Design review of an antibody Fv against a bacterial addiction module antitoxin

Target, the addiction module antitoxin: MAIYYSAAFKRQVKRLVQRYPKIRDDIQPTIHALESGKTPGNRIQGTGCVLYKVRIKNTSAARGKSGGYRIIYYLQTANDVLLVTIYSKSEQSDITTSELLSIIKEE

Starting Fv, with VH and VL each numbered sequentially: VH: QVQLVQSGAEVKKPGASVKVSCKASGYINLHQDIHWVRQAPGQGLEWIGKIILKYGVTHFNQKFEDRATLTVDRSTSTVYMELSSLRSEDTAVYYCAKDENWNPLYWGQGTTVTVSS VL: DIQMTQSPSSLSASVGDRVTITCRTSGNDDDFLAWYQQKPGKAPKLLIYNANFLADAVPSRFSGSGSGTDYTLTISSLQPEDFATYYCQHQDFSTYTFGGGTKVEIK

Here is the predicted structure of the unmutated complex.
Amino acid sequence: MAIYYSAAFKRQVKRLVQRYPKIRDDIQPTIHALESGKTPGNRIQGTGCVLYKVRIKNTSAARGKSGGYRIIYYLQTANDVLLVTIYSKSEQSDITTSELLSIIKEE
Amino acid sequence: QVQLVQSGAEVKKPGASVKVSCKASGYINLHQDIHWVRQAPGQGLEWIGKIILKYGVTHFNQKFEDRATLTVDRSTSTVYMELSSLRSEDTAVYYCAKDENWNPLYWGQGTTVTVSS
Amino acid sequence: DIQMTQSPSSLSASVGDRVTITCRTSGNDDDFLAWYQQKPGKAPKLLIYNANFLADAVPSRFSGSGSGTDYTLTISSLQPEDFATYYCQHQDFSTYTFGGGTKVEIK
Repeated sequence: MAIYYSAAFKRQVKRLVQRYPKIRDDIQPTIHALESGKTPGNRIQGTGCVLYKVRIKNTSAARGKSGGYRIIYYLQTANDVLLVTIYSKSEQSDITTSELLSIIKEE
Repeated sequence: QVQLVQSGAEVKKPGASVKVSCKASGYINLHQDIHWVRQAPGQGLEWIGKIILKYGVTHFNQKFEDRATLTVDRSTSTVYMELSSLRSEDTAVYYCAKDENWNPLYWGQGTTVTVSS
Repeated sequence: DIQMTQSPSSLSASVGDRVTITCRTSGNDDDFLAWYQQKPGKAPKLLIYNANFLADAVPSRFSGSGSGTDYTLTISSLQPEDFATYYCQHQDFSTYTFGGGTKVEIK
């Protein structure tokens, strides 16, 4: 399965790695599963796109602040995945459908 | 701690193929990738490609995509790089490297491949 | 394909000098840049990742800066062990490209 990374996803990784240095170790198994053709996480309803949200443990997070990461990906075809965005729940509320569709449109 | 041991030097004629091995001693983290990088004499570093150990999925520099093959034997913790249709400009030291944090960090000792008539 | 322009191709410097090496990439502003040091007969050594983070056990005299298309490696006070060739590396999680290298020689 071909994996594409949005500009938003890359910008968020650059930002998050400064605070959470183990982010790559935390998210890499999910990225590898996607590359192998697996579709982890839960479908996001009501968007008109095949979008999934994956919850990932944040092993860098301080004690008592454990929301984990969220990765949103778009299954564009049977063989193509766009990583739409990533965020930490300890830093922000869940991303809106409008924001997700805006990111996808810019790709 | 992690050691990558590569196969020995190779001498090949133009048009032949070469297969270089890279064996990890000790534990291999299947969620890390193995990269291949070469360096021609007196030249800079050139990335060839990488392989995801757990799934065998590969990514290549476009220059090598139709001549290079990367494979993994998980039972022996060994990665193989095969380069076909060799030319004199393929003469180089070939390195394998295990990534950490998406960058090649732990390198093998290098394998010299010489392509000459 | 990503184009990498590394400058200068070589330089001569004395111990104690401040050395600056530049790298220009045709890649996206959101991509990742690293710096490597290589001594003759040795494998490359990672110095800087994500433009400005020091790798483990790298002396603090090394620093990286820049964003977007223009990046700089600085050695604040050159030491005898710093005479080597330096490479920038661009990556977008999938594909990797090295710059042409900068050889730092004794004046």

All structures and changes in binding described here were computed, and none was confirmed by measurement.

Step 1. With VH N101W and VL S94W, the starting design was predicted to remain by far the better binder. In CDR-H3, VH Asn101 had rested against target Arg24 and hydrogen-bonded to it through its own backbone, while VL Ser94 in CDR-L3 had only grazed target Tyr5. The variant could not be placed reliably on the target. Two bulky indoles may have crowded the interface, but neither edit was tested alone.

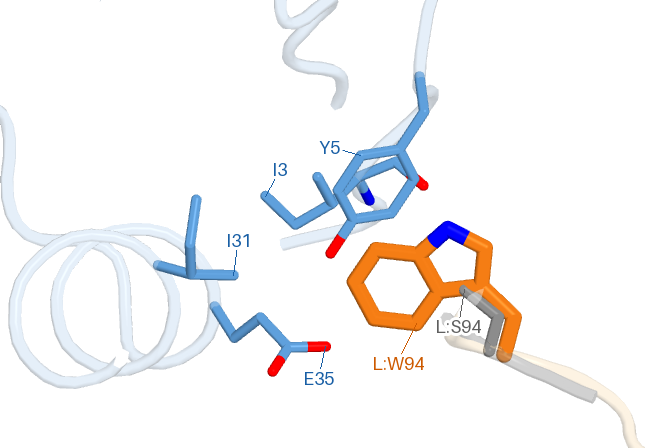
VL S94W, overlaid on the earlier pose, near target Ile3, Tyr5, Ile31 and Glu35, with the old side chain gray, the new one orange and target residues blue. Dashes in these pictures mark polar contacts in a single prediction; a bond that most other predictions lack is treated as absent in the text.

Step 2. Relative to the incumbent, VL N50H made the modelled interaction weaker. VL Asn50 in CDR-L2 had lightly brushed the helical target residues Lys14 and Val17, and histidine lay more closely against Val17. That contact did not explain the loss, though a rigid ring may have suited the site poorly.

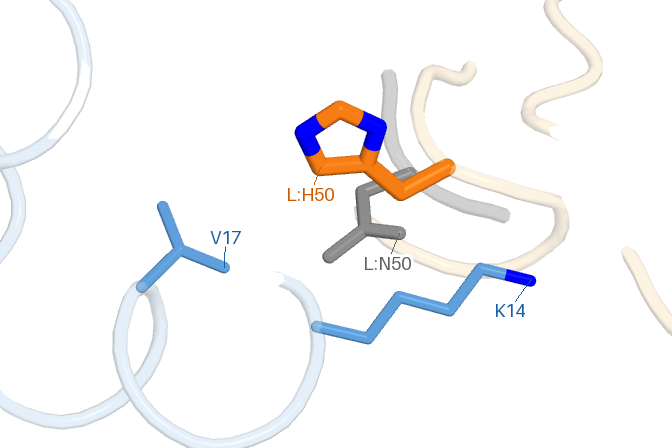
VL N50H beside target Lys14 and Val17.

Step 3. Following VL N50Q, the target was predicted to be bound better, and the variant became the incumbent. Glutamine kept asparagine's light touch on target Lys14 and Val17 and extended it to Val13 and Arg24. VH Trp102 gained contact with target Val13 and a hydrogen bond to the Arg24 backbone, and VH Asp99 bonded to target Gln28. In exchange, CDR-L1 gave up a salt bridge to target Lys10 and backbone hydrogen bonds to Lys14. The longer, flexible amide may have helped by letting the Fv settle differently.

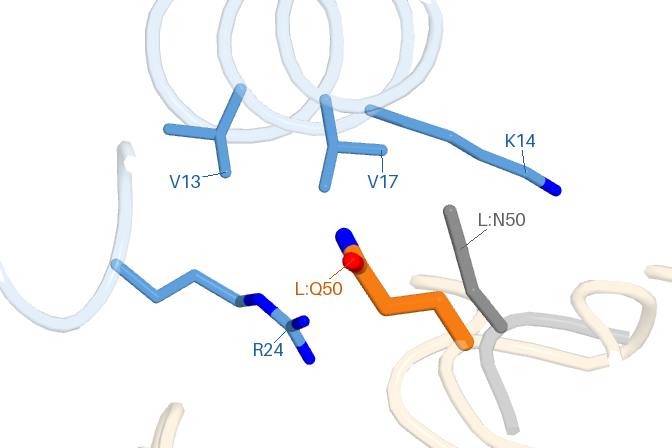
VL N50Q among target Val13, Lys14, Val17 and Arg24.

Step 4. VL F93W was tried next, and predicted binding rose, so the edit was carried forward. VL Phe93 in CDR-L3 had lain against target Tyr5, on a strand, and Lys10, on a helix. Tryptophan held both and also covered Phe9 and Val13, so its broader ring plausibly filled this largely hydrophobic patch better in this design. Contacts shifted elsewhere too: VH Trp102 traded target Val13 for Ile31, VL Gln50 settled against target Val17, and VH Asp99 lost its bond to target Gln28.

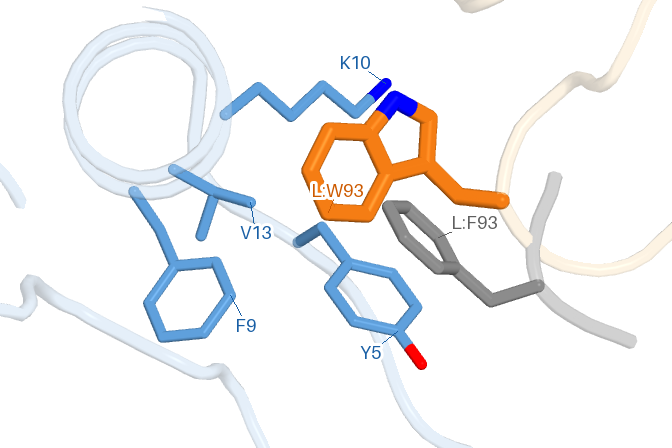
VL F93W with target Tyr5, Phe9, Lys10 and Val13.

Step 5. The variant carrying VH W102E and VL W93Q, set against the incumbent, was a far weaker binder in the prediction. VH Trp102 had nestled against target Arg24, Ile27 and Ile31, with hydrogen bonds to Gln28 and the Arg24 backbone. VL Trp93 had covered the target's Tyr5 patch. With both rings gone, no dependable pose emerged. Placing a carboxylate beside two isoleucines was a likely cost, although the pair of edits left the cause open.

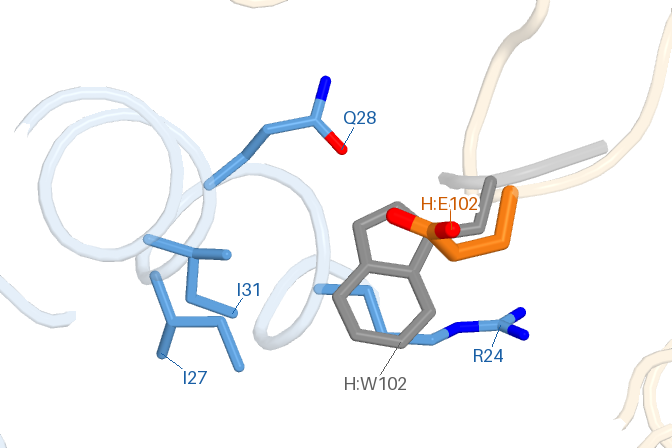
VH W102E, overlaid on the earlier pose, near target Arg24, Ile27, Gln28 and Ile31.

Step 6. VH D99Q and VL D30V together left the incumbent much the better binder, as modelled. Glutamine turned a glancing CDR-H3 contact with target Gln28 into a hydrogen bond, and valine in CDR-L1 leaned on target Lys10 as aspartate had. However, VH Asn101 lost its hydrogen bonds to target Arg24 and Asp25. The disturbed loop may have mattered, as may the removal of two negative charges, one of them next to a lysine-rich target helix.

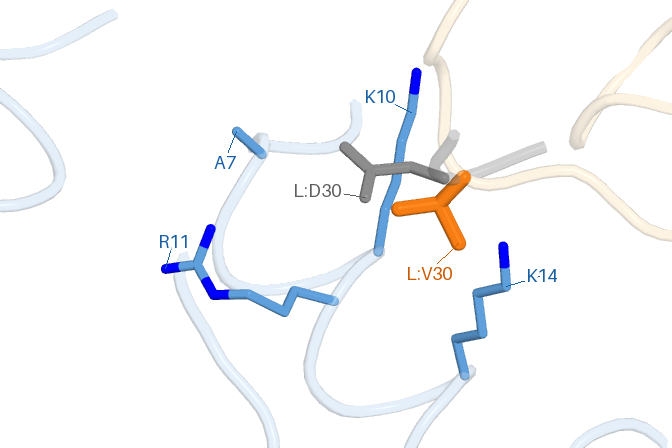
VL D30V near target Ala7, Lys10, Arg11 and Lys14.

Step 7. VH L30V with VL Y49A made the computed interaction neither stronger nor weaker, and the incumbent stayed. Neither leucine nor valine at VH 30, in CDR-H1, made lasting contact with the target. The framework residue VL Tyr49 had just reached target Arg24, and alanine fell short of it. Both side chains were apparently peripheral enough to be trimmed.

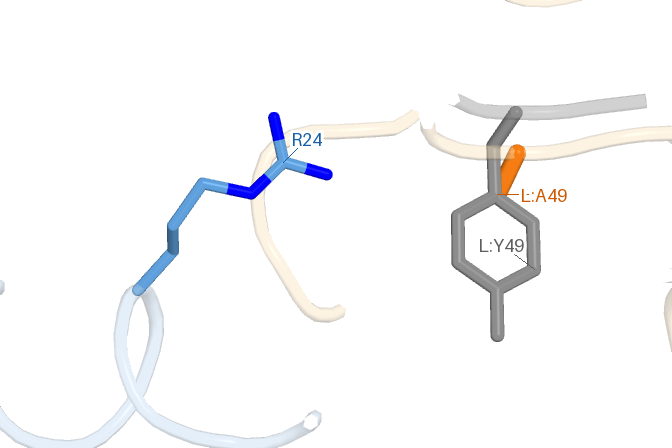
VL Y49A near target Arg24.

Step 8. After VL D30N, the target was expected to be bound less well than by the incumbent. VL Asp30 had rested on target Lys10, whereas asparagine kept no stable contact. VL Asp29 picked up a salt bridge to that lysine, but VH Trp102 lost its bond to the target Arg24 backbone and VL Phe32 also left Arg24. Since the two side chains are nearly the same size, this single edit suggested that the charge at VL 30 was useful, in keeping with step 6.

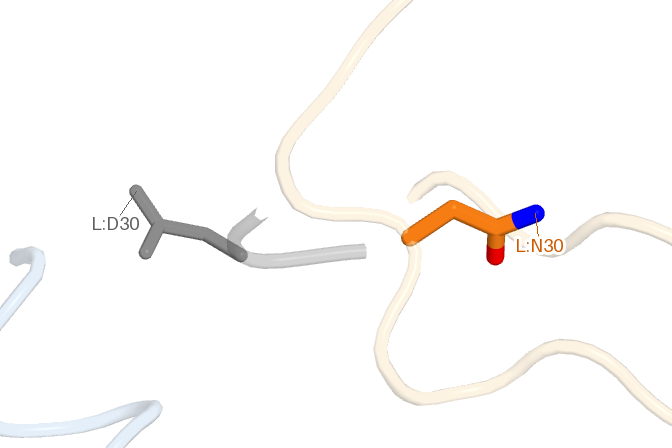
VL D30N, with the old binder overlaid on the new pose and no target residue near enough to draw.

Step 9. VH Q32H and VH I52A went in together, predicted binding rose, and both were kept. In CDR-H1, VH Gln32 had skimmed target Gln28 and His32, while the new histidine hydrogen-bonded to target Asp25. In CDR-H2, alanine preserved isoleucine's contact with target His32 using less bulk. VH Asp33 gained a bond to target Gln28 and VH Val57 reached target Ser36, while VH His31 and VH Trp102 each lost a hydrogen bond. A new partner for the aspartate and a closer approach to the helix were both plausible reasons, and the edits were never separated.

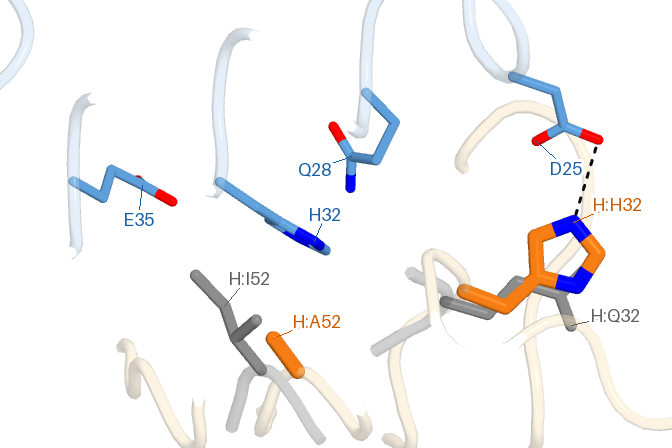
VH Q32H and VH I52A with target Asp25, Gln28, His32 and Glu35.

Step 10. The VH H31S and VH W102F variant was predicted to bind about as well as the incumbent and was not kept. Serine in CDR-H1 retained histidine's contact with target Pro29 and added a backbone hydrogen bond to target His32. Phenylalanine stayed against target Arg24 and Gln28 but lost the two isoleucines and the indole's hydrogen bond. VH Asn101 formed contacts with the target's loop residues Pro21 and Lys22, which may have compensated.

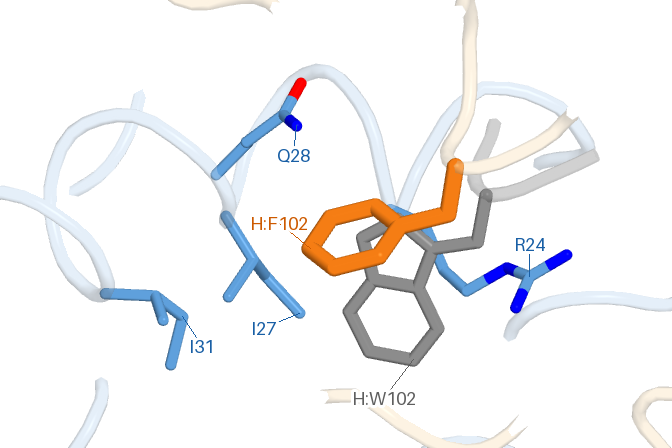
VH W102F with target Arg24, Ile27, Gln28 and Ile31.

Step 11. With VH V57R and VL W93E, the incumbent was computed to be the better binder by a wide margin. VH Val57 in CDR-H2 had sat against target Glu35 and Ser36, and VL Trp93 against target Tyr5, Phe9, Lys10 and Val13. Although each new charge had an opposite charge nearby, the model found no convincing complex. Burying glutamate in a hydrophobic patch or crowding the helix with arginine could each have been responsible.

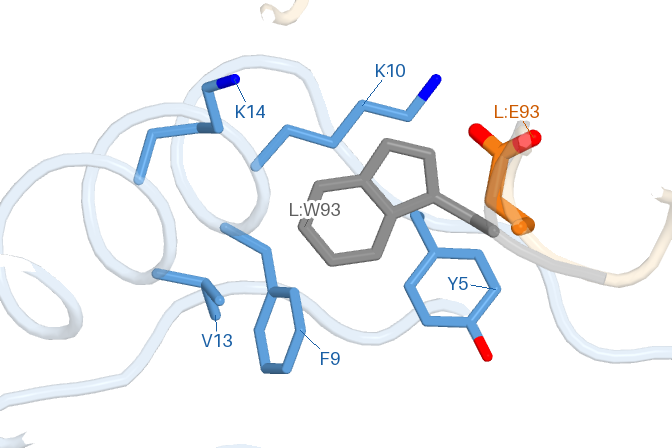
VL W93E, overlaid on the earlier pose, near target Tyr5, Phe9, Lys10, Val13 and Lys14.

Step 12. VH W102F alone left the modelled interaction about as strong as that of the incumbent, which was retained. As in step 10, the smaller ring kept target Arg24 and Gln28 and released Ile27 and Ile31, while VH Asn101 reached target Pro21 and Lys22. VH Asp99 now supplied a hydrogen bond to target Gln28. An aromatic ring thus appeared sufficient here, even without the indole nitrogen.

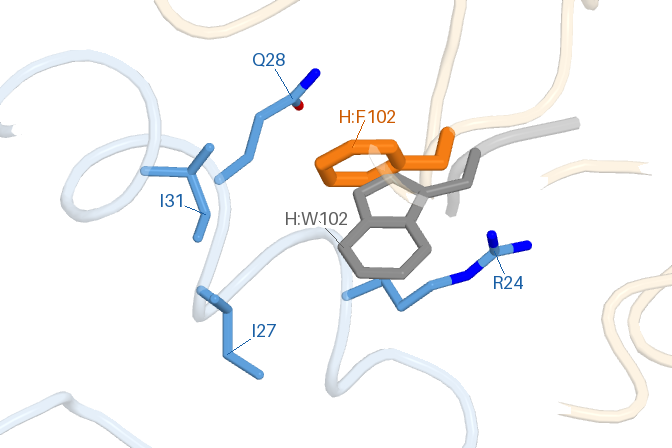
VH W102F as a single edit, with target Arg24, Ile27, Gln28 and Ile31.

Step 13. Following VL Y49W and VL W93Q, the target was predicted to be bound about equally well, so the incumbent stood. Tryptophan at VL 49 lay against target Val17 and Arg24, where tyrosine had only brushed Arg24. Glutamine at VL 93 left target Phe9, Lys10 and Val13 for the strand, touching Tyr4 and Tyr5 and bonding to the Tyr5 backbone. VH Trp102 shifted onto target Tyr5 and Val13, perhaps covering for the missing ring. Glutamine was therefore tolerable in this setting, which cast suspicion on VH W102E in step 5 without proving it responsible.

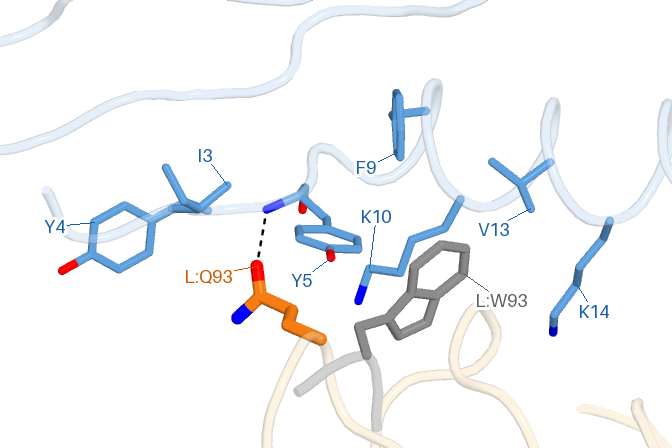
VL W93Q near target Tyr4, Tyr5, Phe9, Lys10 and Val13.

Step 14. VH D33S was tried, and binding held roughly steady in the model, leaving the incumbent in place. VH Asp33 in CDR-H1 had hydrogen-bonded to target Gln28 and His32, which serine hardly reached. VH Asn101 again moved toward target Pro21 and Lys22. The lost bonds may have been worth little more than the cost of stripping water from a carboxylate.

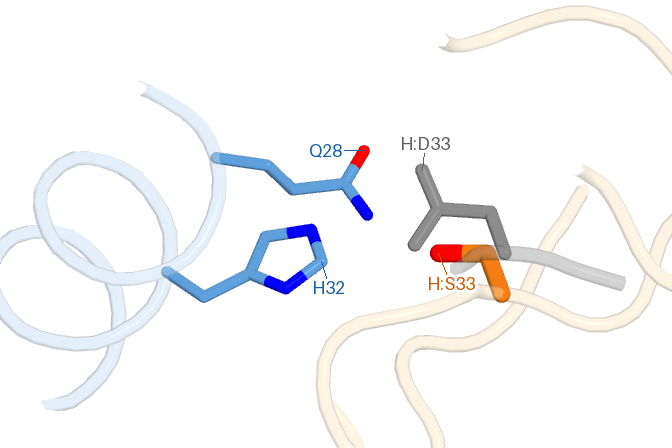
VH D33S beside target Gln28 and His32.

Step 15. The variant with VH W102F and VL W93F was an approximately equivalent binder by prediction and was not adopted. VH Phe102 kept target Arg24, Gln28 and Ile31 but lost Ile27 and the hydrogen bond. VL Phe93 kept target Tyr5, Phe9 and Val13 and exchanged Lys10 for Arg24 and Ile27, while VL Phe32 gained target Lys10 and Val13. The rings seemed to share out the same surface anew, so tryptophan's advantage in step 4 probably depended on its surroundings.

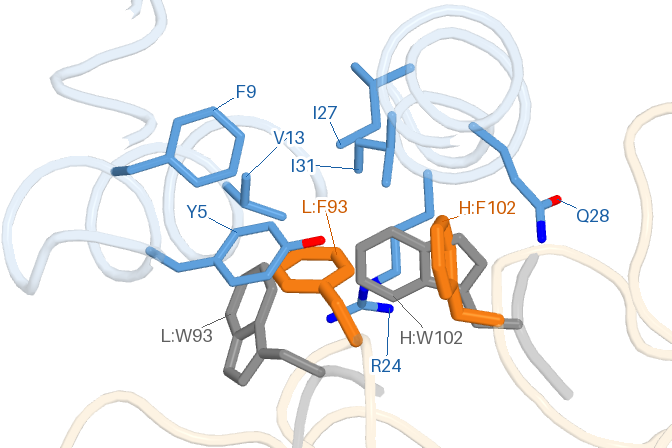
VL W93F and VH W102F with target Tyr5, Phe9, Val13, Arg24, Ile27, Gln28 and Ile31.

The best design overall came from step 9 and carried VH Q32H, VH I52A, VL N50Q and VL F93W. It had a confidently modelled interface and was predicted to bind far better than the starting Fv.

Final sequence: VH: QVQLVQSGAEVKKPGASVKVSCKASGYINLHHDIHWVRQAPGQGLEWIGKIALKYGVTHFNQKFEDRATLTVDRSTSTVYMELSSLRSEDTAVYYCAKDENWNPLYWGQGTTVTVSS VL: DIQMTQSPSSLSASVGDRVTITCRTSGNDDDFLAWYQQKPGKAPKLLIYQANFLADAVPSRFSGSGSGTDYTLTISSLQPEDFATYYCQHQDWSTYTFGGGTKVEIK

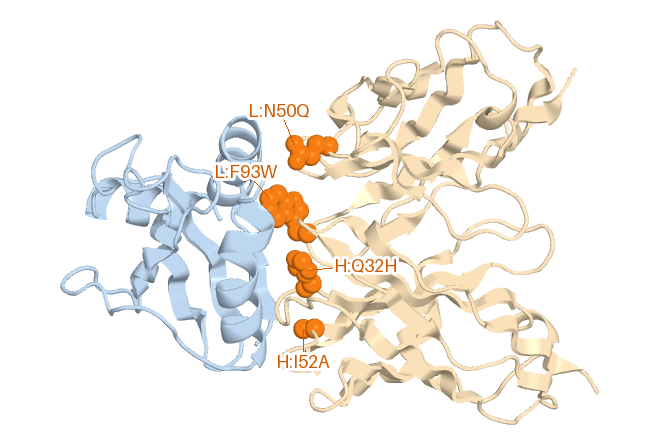
The final complex, with the target pale blue, the binder pale orange and side chains that differ from the start shown as orange spheres.

The predictions favored aromatic cover for two neighboring target patches, with VL 93 over Tyr5, Phe9, Lys10 and Val13, and VH 102 over Arg24, Ile27, Gln28 and Ile31. Tryptophan served at both, and phenylalanine did about as well in the final background. Along the target's lysine-rich helix, they favored aspartate at VL 30 by Lys10 and flexible glutamine at VL 50 by Val17. On the VH side, they favored histidine at 32, bonding to target Asp25, paired with a small residue at 52 against target His32. VH Asn101 held target Arg24 and Asp25, and VH Tyr55, Val57 and His59 lined the target from His32 to Lys38, though none was tested alone. VH 30, 31 and 33 and VL 49 tolerated the changes tried.

The single edits to avoid, by prediction, were histidine at VL 50 and neutralizing VL Asp30. Glutamate at either aromatic position, arginine at VH 57, glutamine at VH 99 and tryptophan at VH 101 or VL 94 also warranted caution, although each appeared only within a pair of edits that fared much worse.